A binder for this site on a nucleotide kinase from Erysipelotrichia had to cover hydrophobic helix and strand residues while satisfying the acids, amides and exposed backbone around them. Burying a polar group costs it its water, so the binder must offer a partner in return. All structures and effects on binding described here were computed rather than measured.

The target sequence was MVKIITGKVNAGKTTTLLKTYRLDRKGDGFAAIKKMNGNEVYGYNMFHLSNDNIIPWMVHQKYFLRDFTKTGKFGPFYLNLDLLAMLESIIDELIAQRISPIYLDEVGVLEINGGGYHNILKKLLSSGLDLVITVRDDLVKPVASHFDIKDYELVQVQGEE

The starting nanobody, numbered sequentially along its chain, was QVQLVETGGGLVQAGGSLRLSCVASGGTISTYNMGWFRQAPGKERDFVAGIWKVGGYIYYQDSVKGRFTISRDNAKNTVYLQMNSLKPEDTAVYYCKAVRLSRASGGKRYEVWGRGTLVTVSS

Its CDR2 lay against the target's His48, Met86, Ile90 and Glu93, while CDR3 ran along the target loops around Gly27, Ser50 and Ile99. This design was the first lead, and all mutations below were in the nanobody.

The first trial combined p.Trp52Leu, p.Tyr59His and p.Gly106Asn, and the short version was likely no change in binding. Leu52 still touched target Ile90 but no longer His48. His59 kept the tyrosine's packing on target Asn53, Ile55 and Met86, without its hydrogen bond to His48. Asn106 lost a backbone hydrogen bond to target Ser100. These contacts seemed dispensable together, but the lead stayed as it was.

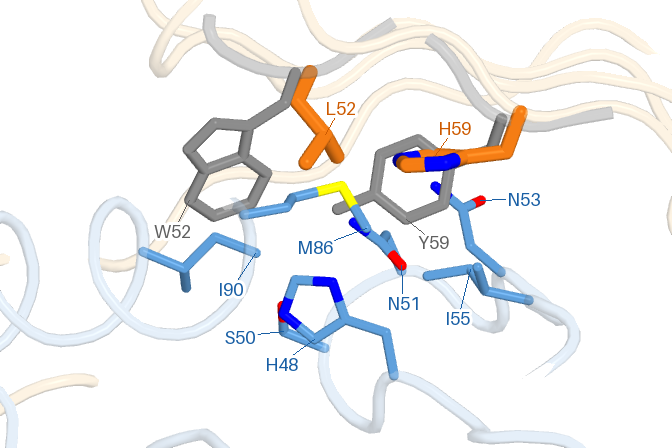
The p.Tyr59His and p.Trp52Leu mutations near target His48, Ile55 and Ile90, with old side chains gray, new ones orange and target residues blue. The close-ups each come from a single predicted structure, whose polar contacts are dashed; some don't hold up in repeat predictions, and the text doesn't count them.

For p.Lys53Trp with p.Tyr59Arg and p.Arg109Ile, the predicted call was greatly reduced binding, with no reliable pose. Lys53 had formed a salt bridge with target Glu93. Arg109 had formed one with target Asp52 and hydrogen-bonded to the backbone of Leu49 and Ser50. Neither hydrophobic replacement could pair with an acid, although the blame could not be divided among the three mutations.

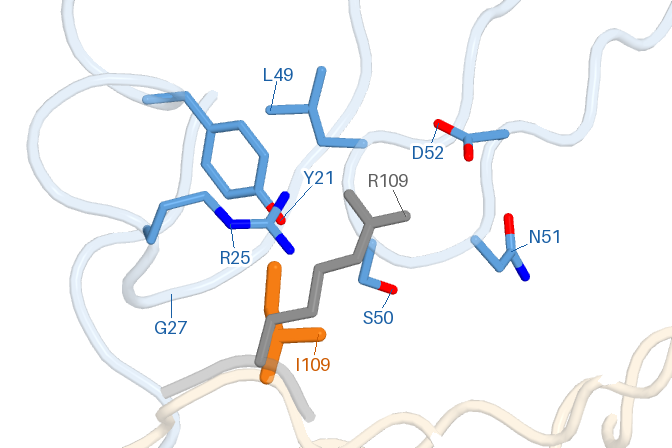
The p.Arg109Ile mutation near target Arg25, Leu49, Ser50 and Asp52.

For the p.Tyr57Asn variant, the computed strength of binding shrank, and its placement became uncertain. The CDR2 tyrosine had rested on target Met86 and Ser89, and a small amide plausibly covered that helix less well in this background.

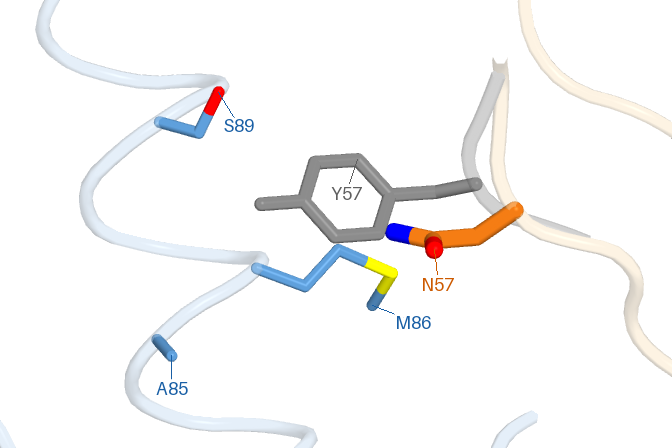
The p.Tyr57Asn mutation beside target Met86 and Ser89.

The short version for p.Leu101Ile, p.Gly106Glu and p.Gly107Ala together was likely much worse binding, with no dependable model of the complex. Leu101 had nestled against target Asp28, Ser50 and Ile99, while the glycines had made backbone hydrogen bonds to target Ser100 and Gly27, respectively. Altered branching or lost glycine flexibility could each have disturbed this stretch of CDR3.

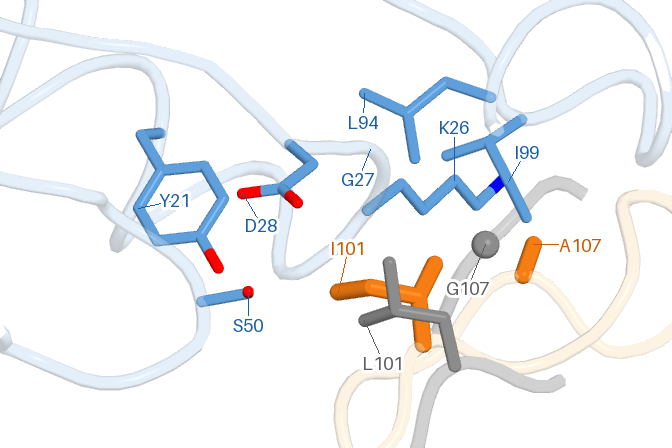
The p.Leu101Ile and p.Gly107Ala mutations near target Gly27, Asp28 and Ile99.

Next came p.Ser102Asp, predicted to do essentially nothing to binding. Ser102 had only grazed target Ile99, and the aspartate found no lasting partner, as expected at the edge of an interface. Elsewhere, Tyr57 lost touch with target Ser89 and Tyr59 lost its hydrogen bond to target His48. The mutation was not kept.

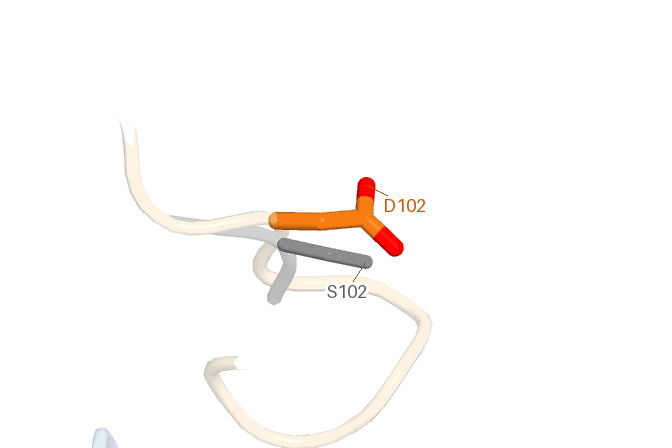
The p.Ser102Asp mutation, with no target residue close enough to be drawn.

With p.Tyr59Arg alone, modelled binding weakened sharply, and the nanobody could not be placed with confidence. The tyrosine had lain across target Asn53, Ile55 and Met86. Since histidine had been tolerated in the first trial, this partly hydrophobic patch probably needed a ring more than a hydroxyl, and poorly accommodated a long, charged chain.

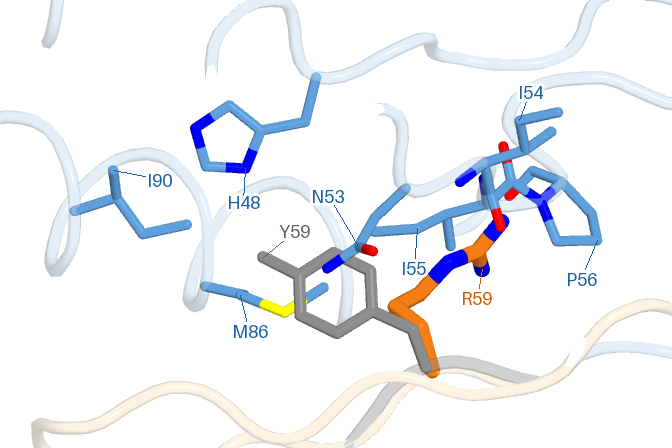
The p.Tyr59Arg variant laid onto the earlier design's pose, near target His48, Ile55 and Met86.

For p.Gly107Glu, the short version was likely far worse binding, without a trustworthy pose. Gly107 had bonded backbone to backbone with target Gly27. Such a close approach may depend on glycine's small size and conformational freedom.

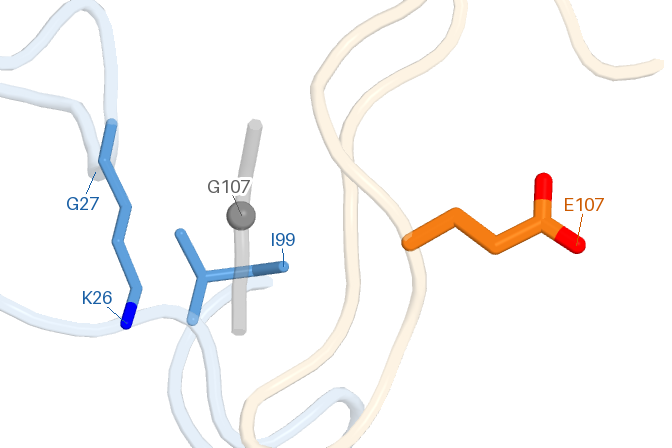
The p.Gly107Glu variant laid onto the earlier design's pose, near target Lys26 and Gly27.

The predicted call for p.Tyr59His, p.Arg103Tyr and p.Arg109Tyr was a large reduction in binding, and no convincing complex emerged. Arg103 had leaned on target Gln97, and Arg109 had paired with target Asp52. The earlier tolerance of His59 pointed toward the lost arginines, though neither was tested alone.

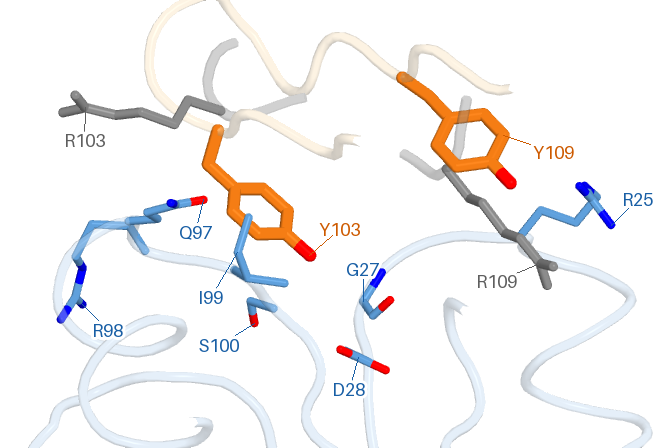
The variant with p.Arg109Tyr and p.Arg103Tyr laid onto the earlier design's pose, near target Arg25, Gly27 and Gln97.

For the variant carrying p.Tyr59Asn, p.Leu101Ile and p.Arg109Thr, computed binding fell steeply, leaving the pose unresolved. It removed the ring over target Ile55, reshaped the side chain against target Ile99 and withdrew a charge from target Asp52. Any of these might have been responsible.

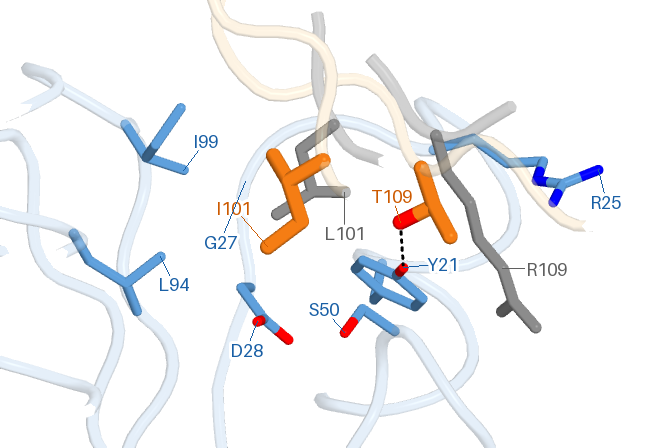
The p.Arg109Thr and p.Leu101Ile mutations near target Arg25, Ser50 and Ile99.

The short version for p.Gly55Lys, p.Tyr57Asn and p.Ile58Leu was likely better binding, and this variant became the current lead. Lys55, like the glycine, had no steady target contact, Asn57 touched target Met86 but not Ser89, and Leu58 newly brushed target Ile55. Trp52 gained packing on target Leu94, and Arg109 no longer sat near the like charge of target Arg25. Because Asn57 alone had been unfavorable, its neighbors may have reshaped CDR2, but the contacts did not settle the cause.

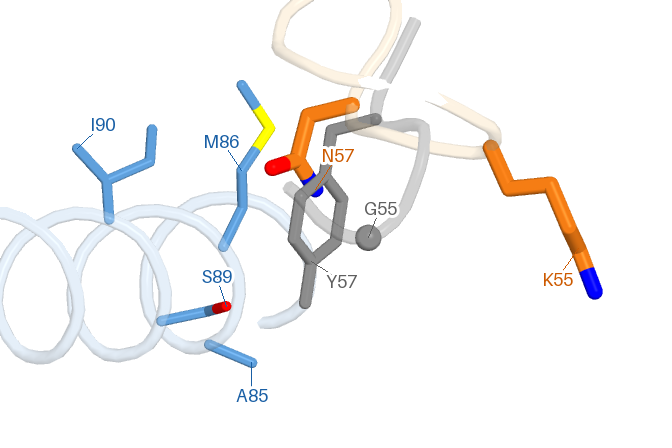
The p.Tyr57Asn and p.Gly55Lys mutations near target Met86, Ser89 and Ile90.

On this new lead, p.Gly50Asn was predicted to reduce binding. The asparagine pressed against target Asn53, which the glycine had scarcely reached. However, Trp52 lost its contact with target Leu94 and Tyr59 its hydrogen bond to target His48, suggesting that the added bulk nudged CDR2 out of position.

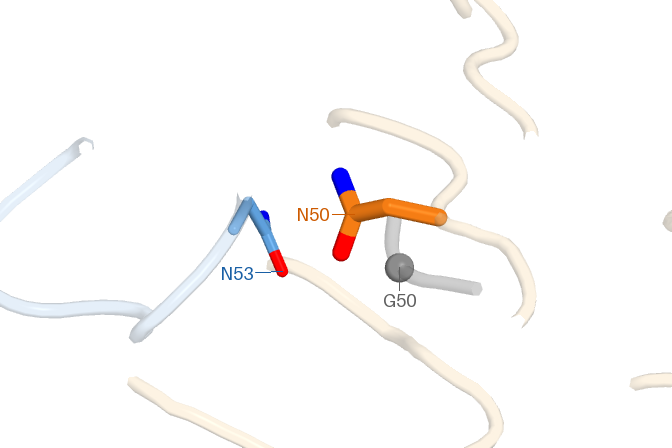
The p.Gly50Asn mutation beside target Asn53.

With p.Lys53Arg, the modelled strength of binding grew, and the mutation joined the current lead. The salt bridge to target Glu93 survived, perhaps with better geometry, since a guanidinium offers a broader set of hydrogen-bond donors than an amine. Arg109 also came to rest against target Arg25, despite their like charges.

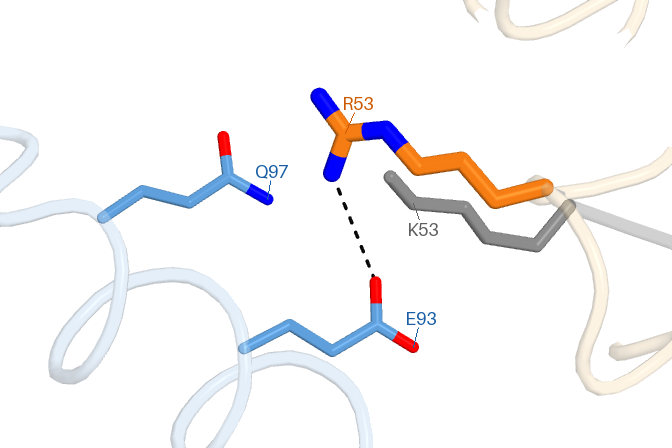
The p.Lys53Arg mutation near target Glu93 and Gln97.

For p.Gly107Leu, the short version was likely much worse binding, with no credible placement. An uncharged side chain had now fared as badly as glutamate, which suggested that the difficulty beside target Gly27 was bulk or backbone shape rather than charge.

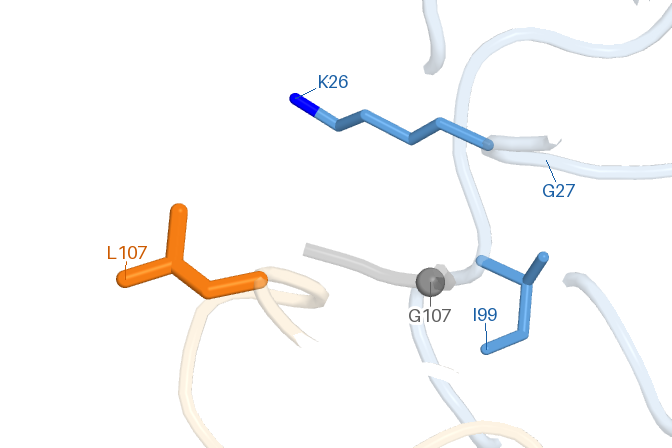
The p.Gly107Leu variant laid onto the earlier design's pose, near target Lys26 and Gly27.

The predicted call for p.Val99Thr was enhanced binding, and it too entered the current lead. In the preceding lead, this CDR3 valine had only skimmed target Ser50 and Asn51, whereas threonine settled against Asn51. Exchanging a methyl for a hydroxyl preserved the shape and probably suited the polar surroundings, although no new hydrogen bond appeared there.

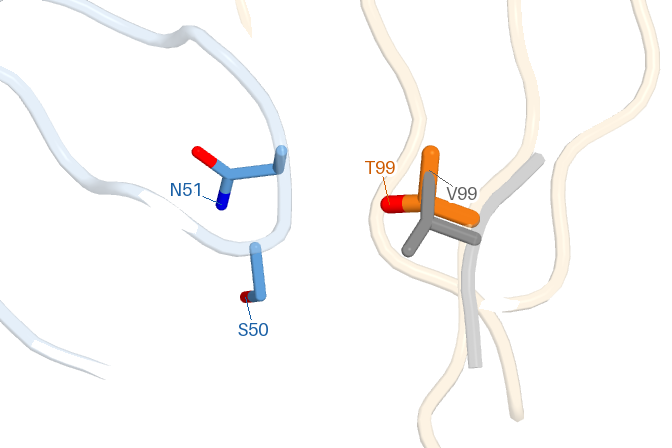
The p.Val99Thr mutation beside target Ser50 and Asn51.

With p.Gly106His, p.Gly107Tyr and p.Lys108Trp, computed binding weakened. His106 lost the glycine's faint contacts, while Tyr107 packed against target Lys26 and Trp108 against target Arg25, which the lysine had only brushed. The backbone hydrogen bonds from position 107 to target Gly27 and from Arg109 to target Arg25 both disappeared. The loop could thus hold large rings, but their packing apparently did not repay the lost backbone pairing.

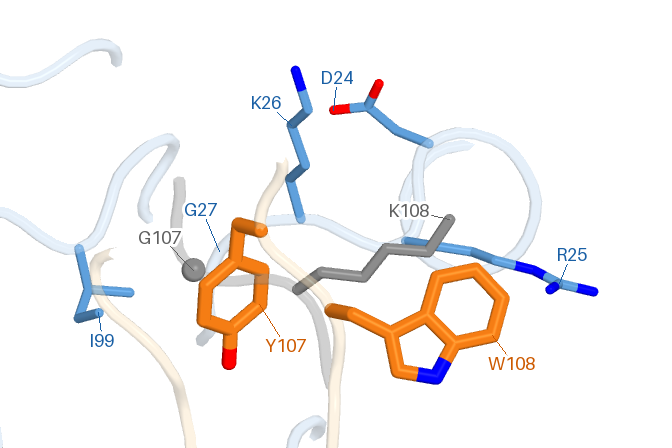
The p.Gly107Tyr and p.Lys108Trp mutations near target Arg25, Lys26 and Gly27.

The best design carried p.Lys53Arg, p.Gly55Lys, p.Tyr57Asn, p.Ile58Leu and p.Val99Thr. It was predicted to bind far better than the start, through a confidently modelled interface in which Trp52 also hydrogen-bonded to target Glu93, and Arg53 to target Gln97.

Its sequence was QVQLVETGGGLVQAGGSLRLSCVASGGTISTYNMGWFRQAPGKERDFVAGIWRVKGNLYYQDSVKGRFTISRDNAKNTVYLQMNSLKPEDTAVYYCKATRLSRASGGKRYEVWGRGTLVTVSS

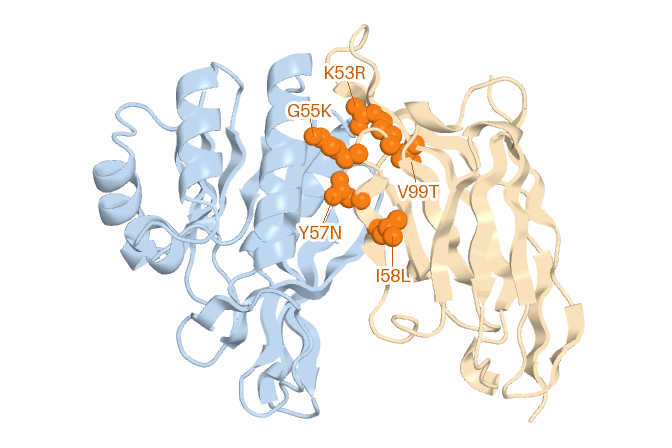
The final complex, with the target pale blue, the nanobody pale orange and side chains that differ from the start as orange spheres.

The predictions favored a binder that met the target's acids with positive charges: Arg53 for target Glu93, and Lys97 and Arg109 for target Asp52. They favored an aromatic ring at binder position 59 over target Ile55 and Met86, and threonine at position 99 against target Asn51. Trp52 on target Ile90 and Leu101 on target Ile99 supplied hydrophobic packing, though neither was tested alone, and Asn57 was favored only in the company of Lys55 and Leu58. Glycine was preferred at binder position 107, paired with the target backbone, and at position 50, facing target Asn53. The changes to avoid were side chains at those two glycines, arginine at position 59 and, less certainly, replacement of Arg109.